# Designing a minibinder for a VPLPA-CTERM protein

The target is a VPLPA-CTERM protein sorting domain-containing protein from Pseudomonadota.

Target sequence: MRLFKLLTAVFAATISLSAAGQLHAATLDGATVDVNFYFPNTSTLYCASGSQVVGAGVEYPAGCSGFAPVSIDVSGSQVIVGHSNQAGFQAGAFNGFVMSLLSGPAISGLAYNAGSSSLGVTSSSFTASSMSFNFASQGSGTAVFDVSFATGAIPLPAGAPLLLTGIAGMAWLRRRKAKMA

Starting binder: MTLKEKALEVLELNPESRENAEKILEAVVKELSGSNEDERIYVFLKDPYYAFKNDPKNKKALDLIKEVIEEYESQ

Backbone model:
């Protein structure tokens, strides 16, 4: 009788479940991120750099086109920020960017990696779906940040943050258009 | 054109900041360190000039920034 085929089917199903469970956990790879630069405070949008899918290359090679030589590279569980000119970051209440995860795992931690960095950080913070990086008064070089993720599978469905952001953005834009004649 | 008016045009030349140019400049004038409005505008624009003065893609913006720098430093 086909006992070997039954054992093979059970084994294949077990492998498939294990592989599916590891697909997107614990990294930013394949996530969709969106970056906004703020200066001189968190209420003043300086540049909207748009969305990128995290991959092998530098996601934002020139994050605020032509006016800030700031690069942002997202790789695995790291965010790597570069500032190449000697003038550095101007002083203010905030000079930096907010990275929003439109898809990907929930964030549980954000840590400045001093041992790998030559560019300082003034402050940083996170939510489950965003990271804020303030470099006000810092010089130039490279800053490395280690990102930690909540345990378990993707706590936010890949579409939920994107859909909520899109609906909120469209509703907000429609309200602004309707109210502003 | 005043230094403020030149700074506004510089911000409007950047597609990424264009929609927010007035808010950015208002915040710069109000919040940056400096003894007066013109000094705060000068300090704000000085870093972009030195960072990008050799980049031909931004020539119009760089020419305006250069005018601000020269007018302020001649005072």

All structures and outcomes here are a model's predictions, plausible but untested by experiment.

## 1. What does E16L do?

Binder Glu16, in a loop, touches target Cys47, Cys64 and Ser65, hydrogen-bonding to the serine. With leucine, predicted affinity is lower. Leu16 only grazes target Tyr46, and binder Asn20 leaves target Leu45. The serine probably needs a polar partner, which leucine cannot provide.

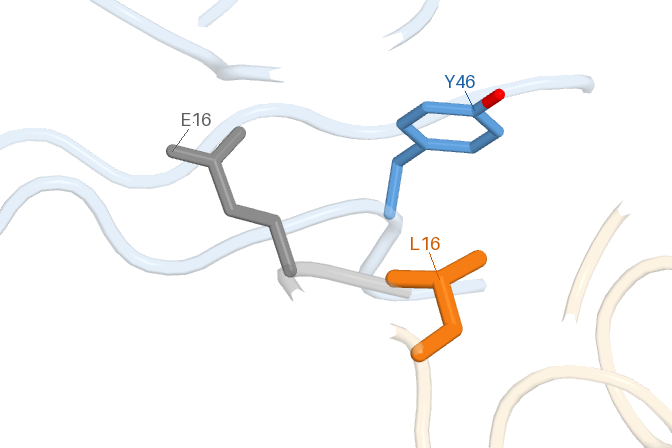
E16L near target Tyr46, with the old binder overlaid on the new pose, the old side chain in gray, the new in orange and the target in blue. In every panel, a dashed line is a polar contact in that particular model; only those that persist from model to model count as bonds in the text.

## 2. How does N20D fare?

Binder Asn20, another loop residue, rests against target Leu45. The calculation strongly disfavors aspartate, and finds no reliable binding arrangement. Since the shape hardly changes, the likely cost is a charge beside a hydrophobic residue, or the loss of the amide's hydrogen-bond donor.

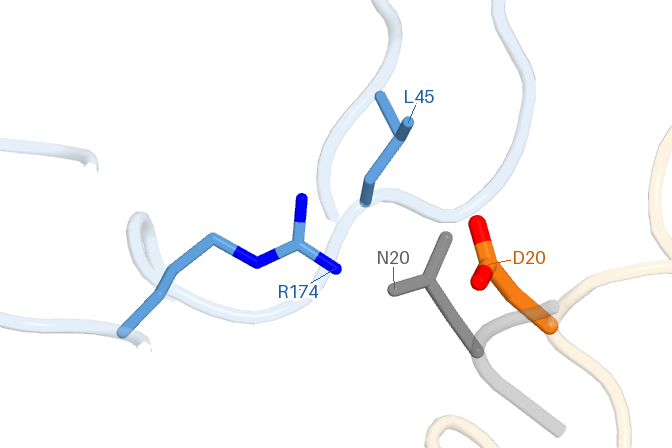
N20D with target Leu45 and Arg174.

## 3. What follows from A27G?

Ala27, in the binder's second helix, sits against target Pro40 and Thr44. This candidate is expected to be a much weaker binder. Gly27 retains only a faint contact with Pro40. Removing the methyl group probably leaves a gap and makes the helix less stable.

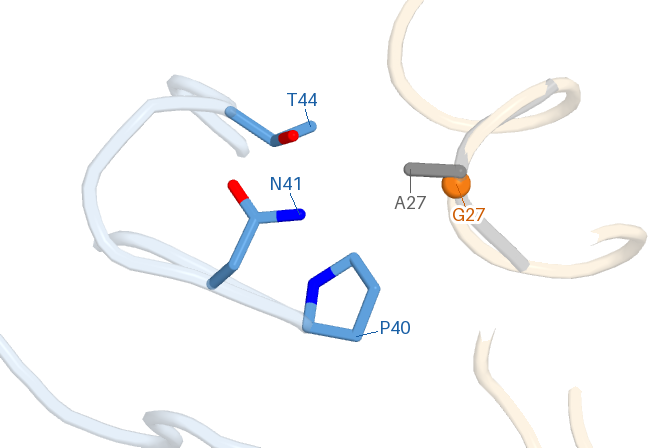
A27G with target Pro40, Asn41 and Thr44.

## 4. What is the effect of F52L?

Phe52, in the binder's third helix, lies against target Phe67. The predicted effect is positive, and F52L enters the baseline. Leu52 touches the same ring, so the contacts alone do not explain the gain. A smaller hydrophobic side chain may fit more comfortably.

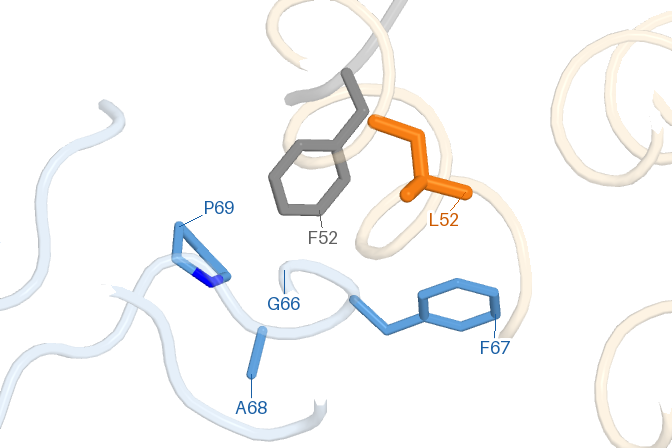
F52L with target Gly66, Phe67, Ala68 and Pro69.

## 5. What happens with N20F?

This replacement puts an aromatic ring where binder Asn20 meets target Leu45. By the model, the candidate is far less likely to bind, and its placement is uncertain. The ring may be too large. Together with the aspartate result, this suggests a need for a small, neutral amide.

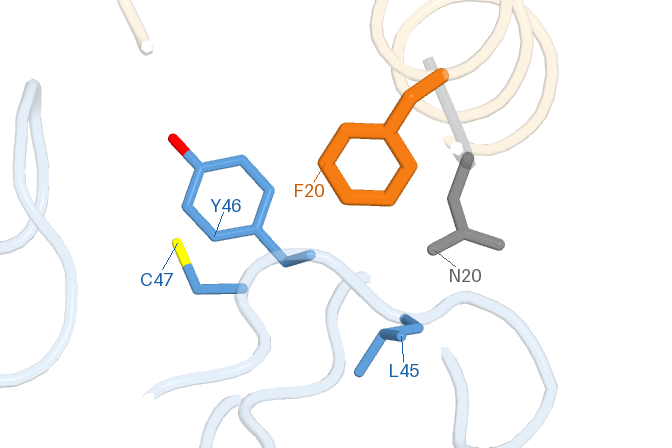
N20F with target Leu45, Tyr46 and Cys47.

## 6. How do E16K and E22I act together?

In the current baseline, binder Glu16 touches target Cys47, Ala48, Ser49, Cys64 and Ser65, with hydrogen bonds to both serines and to the backbone. Binder Glu22, in the second helix, has no consistent target partner. Predicted affinity is much lower, and the model cannot settle on a complex. Lysine cannot accept hydrogen bonds as glutamate does, which makes it a suspect, but neither replacement is isolated.

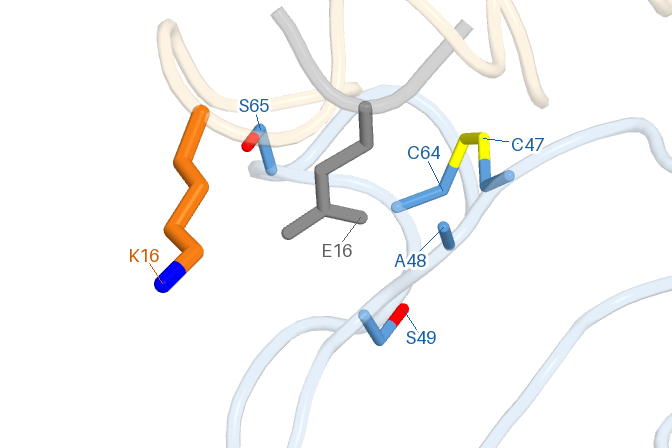
E16K overlaid on the earlier design's pose, with target Cys47, Ala48, Ser49, Cys64 and Ser65.

## 7. What about E31D with V43M?

Binder Glu31, in the second helix, touches target Pro40 and hydrogen-bonds to Asn41. Binder Val43, in the third, bonds through its backbone to target Gln90. The predicted effect is strongly negative. The binder sits differently: Asp31 has no lasting contact, Met43 meets target Ala87, and binder Glu16 loses target Cys64. Either the shorter acid or the longer methionine could cause this rearrangement.

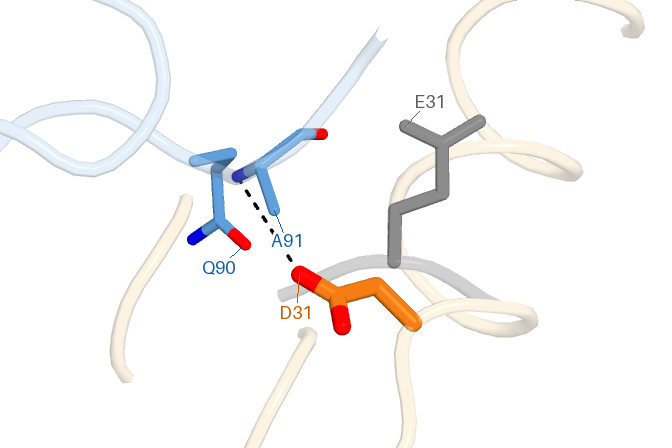
E31D near target Gln90 and Ala91, with the old binder overlaid on the new pose.

## 8. Where does E31L lead?

Here leucine takes the place of binder Glu31, beside target Pro40 and Asn41. It is heavily disfavored by the calculation, which yields no dependable complex. A branched, oily side chain may fit poorly at this partly polar loop; the missing hydrogen bond need not be the cause.

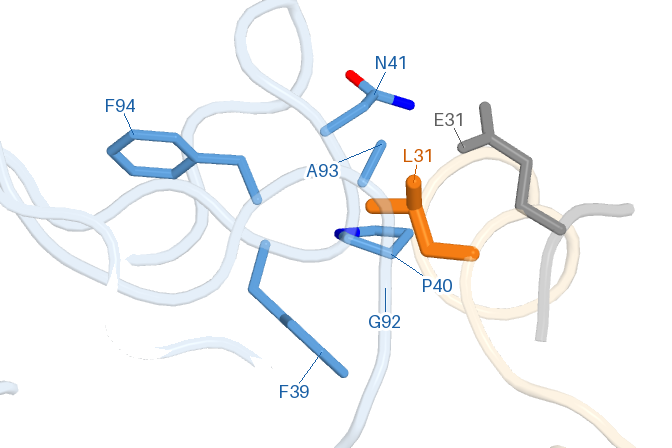
E31L overlaid on the earlier design's pose, with target residues including Phe39, Pro40 and Asn41.

## 9. What comes of V43N with D47S?

Both positions lie in the binder's third helix, where Val43 makes its backbone bond to target Gln90 and Asp47 leans on the same residue. The candidate is expected to be a stronger binder, so both replacements join the baseline.

Asn43 keeps the backbone bond, while Ser47 lightly brushes target Phe67, Pro69 and Asn85. Binder Tyr50 gains contact with Asn85, and binder Phe44 loses its backbone bond to Gln90. Small, neutral polar groups may let the helix settle better, though the credit belongs to the pair.

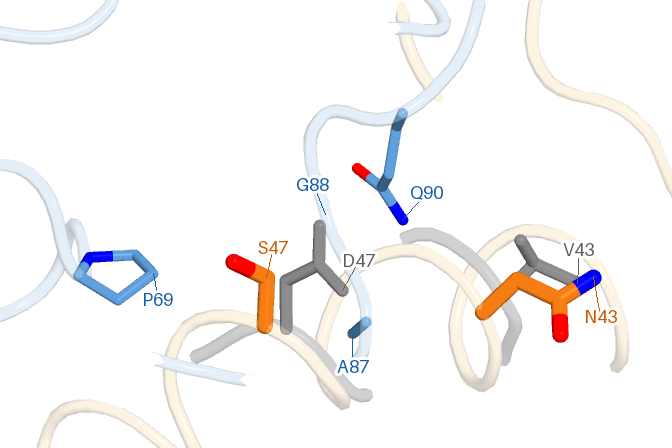
V43N and D47S with target Pro69, Ala87, Gly88 and Gln90.

## 10. How does E16Y compare?

Binder Glu16 bridges the target's Cys47–Ser49 strand and Cys64–Ser65 loop, hydrogen-bonding to both serines. Tyrosine makes binding less likely, by the model. It touches the same residues and keeps the backbone bond to target Ala48, but the serine bonds disappear. Covering this patch is apparently not enough without the carboxylate's bonds.

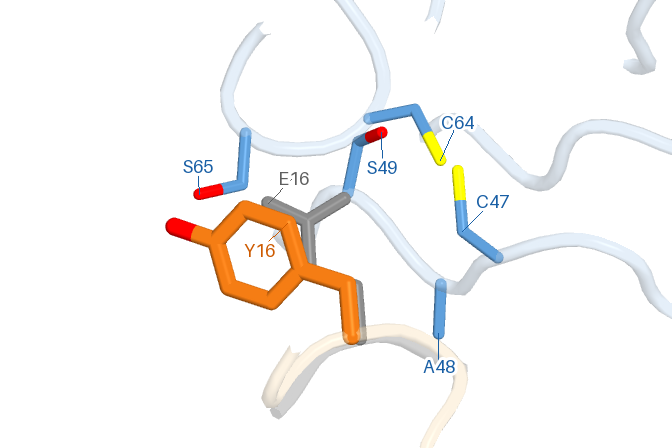
E16Y with target Cys47, Ala48, Ser49, Cys64 and Ser65.

## 11. What does K66E change?

Lys66, in the binder's fourth helix, makes no regular contact with the target. The reversed charge is favored by the calculation, and K66E passes into the baseline. Glu66 also stays clear of the target, while binder Lys57 now reaches target Ala62. Any benefit is presumably indirect, perhaps through the binder's own charge balance.

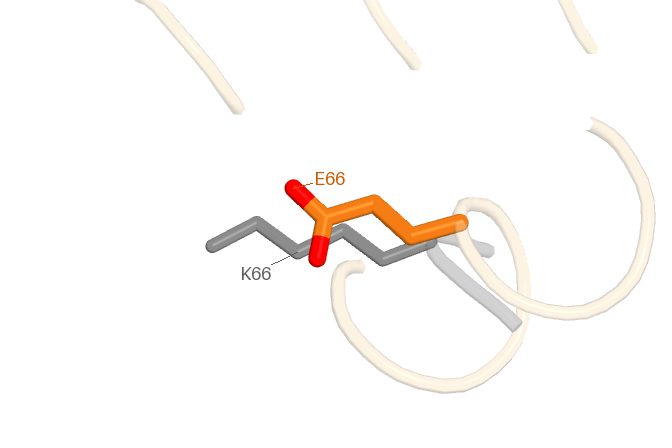
K66E, with no target residue close enough to be drawn.

## 12. What is the result of E31A?

Alanine trims back binder Glu31, which touches target Pro40 and bonds to Asn41. Predicted affinity is essentially unchanged, and the baseline keeps glutamate. Ala31 still touches Pro40. Binder Val28 gains target Phe39, while binder Asn20 and Leu32 lose Leu45 and Pro40, respectively. The Asn41 bond thus seems dispensable, pointing to shape or oiliness as leucine's problem.

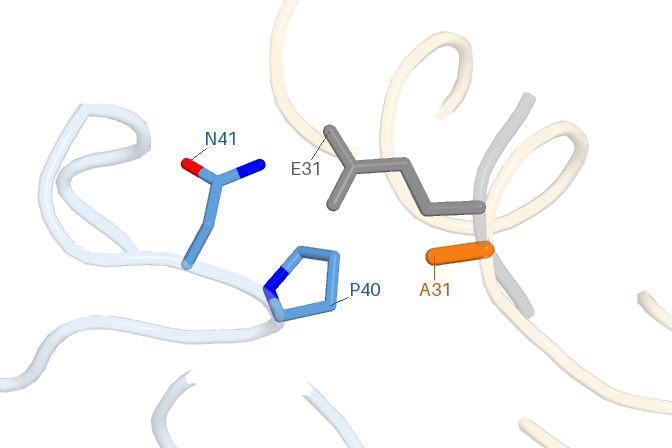
E31A with target Pro40 and Asn41.

## 13. How does A51M turn out?

Ala51, in the binder's third helix, nestles against target Phe67, Ala68 and Pro69. Methionine has a large negative predicted effect. It keeps those neighbors and adds target Asn85, but binder Asn14 loses its bond to Cys64, and binder Glu16 loses contact with Ala48 and its bond to Ser49. The extra bulk probably levers the binder's loop out of place.

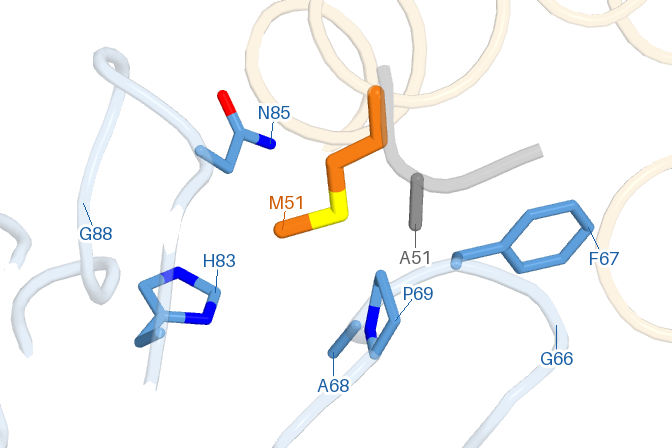
A51M with target residues including Phe67, Ala68, Pro69 and Asn85.

## 14. What do L11H and E16M do?

Leu11, in the binder's first helix, just skims target Tyr46, while binder Glu16 bonds to target Ala48, Ser49 and Ser65. A much weaker binder is expected. His11 meets Tyr46 more fully, but Met16 merely grazes it and loses all of glutamate's partners. Binder Asn20 and Ile24 also leave target Leu45. The lost bonds fit the pattern at position 16, although histidine may contribute.

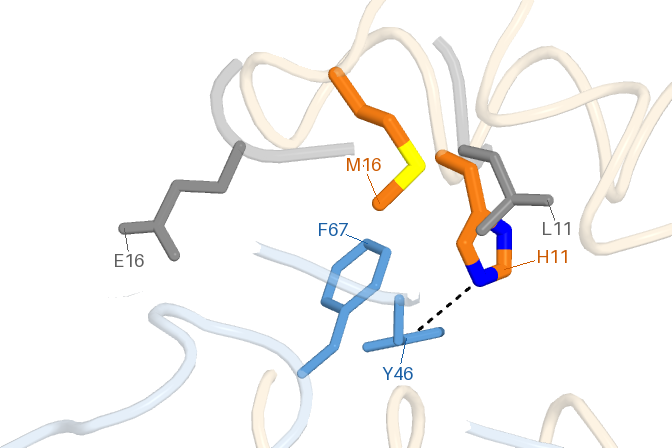
L11H and E16M near target Tyr46 and Phe67, with the old binder overlaid on the new pose.

## 15. What happens when L32F accompanies P48S?

Binder Leu32, in a loop, touches target Phe39 and Pro40, and binder Pro48, in the third helix, touches target Phe67. The model finds the pair far less likely to bind and cannot place the binder reliably. Phenylalanine may crowd one hydrophobic patch, or serine may give up packing and rigidity at the other; the effects cannot be separated.

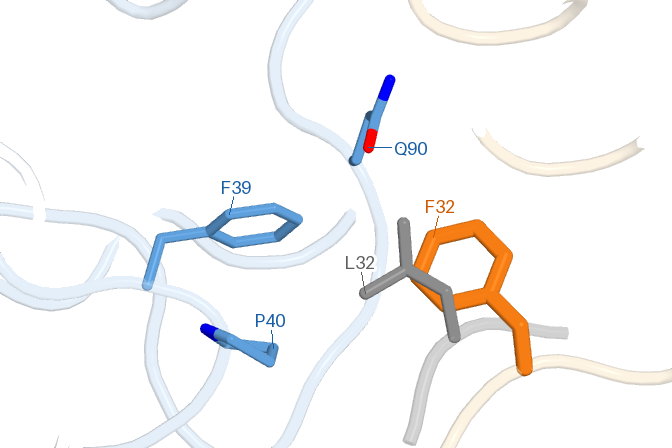
L32F with target Phe39, Pro40 and Gln90.

## 16. How do E31I and L52M perform?

Binder Glu31 adjoins target Pro40 and Asn41, and binder Leu52 adjoins target Phe67. The calculation strongly disfavors this combination. Ile31 keeps only Pro40. Met52 still meets Phe67, but binder Ala51 and Asn58 lose it, and binder Lys57 leaves target Ala62. Isoleucine may repeat leucine's poor fit at position 31, though methionine could also disturb the packing around Phe67.

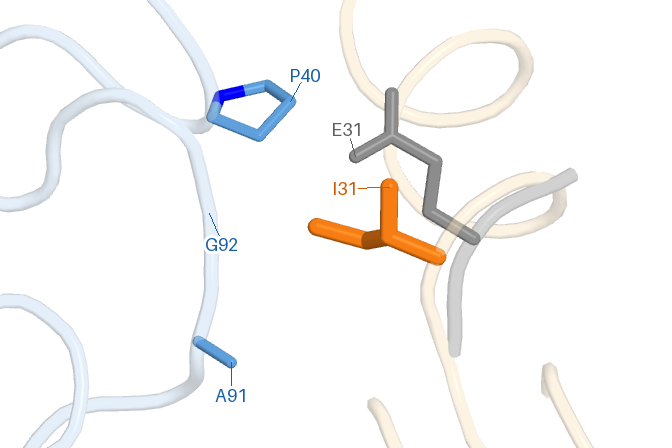
E31I near target Pro40, Ala91 and Gly92, with the old binder overlaid on the new pose.

## 17. What difference does I24L make?

Ile24, in the binder's second helix, lies across target Thr44, Leu45 and Tyr46. Predicted affinity is lower with leucine. Leu24 loses Leu45, and although binder Asn20 gains a bond to that residue's backbone, binder Glu16 loses target Ser49 and binder Ala51 loses target Phe67. The side chains are equal in size, so the position of the branch probably matters.

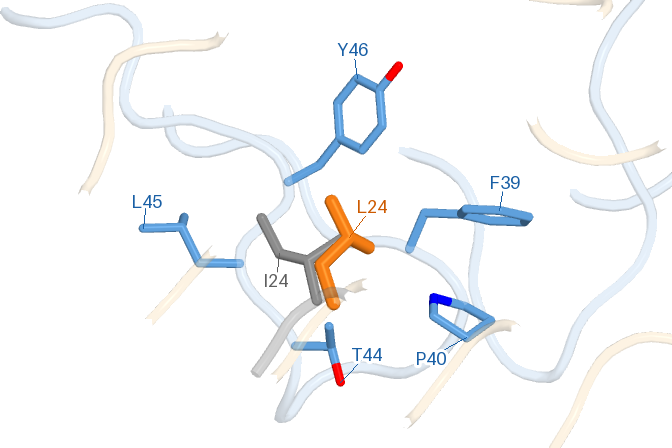
I24L with target Phe39, Pro40, Thr44, Leu45 and Tyr46.

## What does this target want from a binder?

The best design carries V43N, D47S, F52L and K66E. The calculation favors it by a wide margin over the start and models its interface confidently.

Final binder: MTLKEKALEVLELNPESRENAEKILEAVVKELSGSNEDERIYNFLKSPYYALKNDPKNKKALDLIEEVIEEYESQ

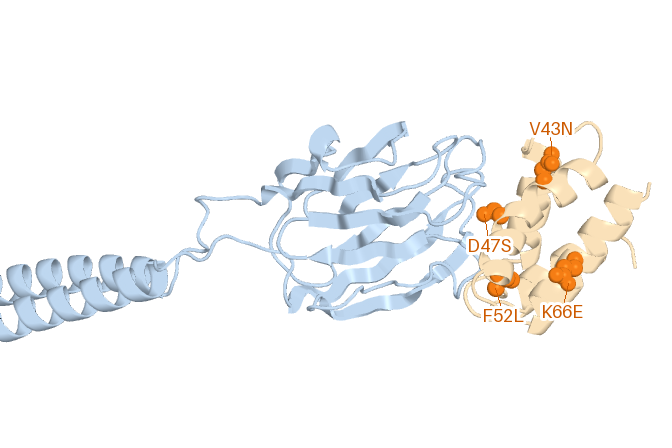
The final complex, with the target in pale blue, the binder in pale orange and the side chains that differ from the start as orange spheres.

The predictions favor a polar anchor alongside closely fitted hydrophobic contacts. The anchor is binder Glu16, bonded to target Ala48, Ser49 and Ser65, with binder Asn14 bonded to Cys64 nearby. Around target Thr44–Tyr46, they favor a neutral Asn20, a branched Ile24 and the small methyl group of Ala27.

Target Phe67 is surrounded by binder residues including Pro48, Ala51 and Leu52, with alanine preferred to methionine at 51 and leucine to phenylalanine at 52. Binder Leu32 and Phe44 cover target Phe39. Near target Gln90, the neutral pair Asn43 and Ser47 is favored, as is Glu66 away from the interface. Position 31 accepts glutamate or alanine.

The predictions argue against giving up the carboxylate at 16, placing an acid or a ring at 20, using glycine at 27 or leucine at 24 or 31, and adding bulk at 51. A new contact appears to be worth little if it displaces the anchor.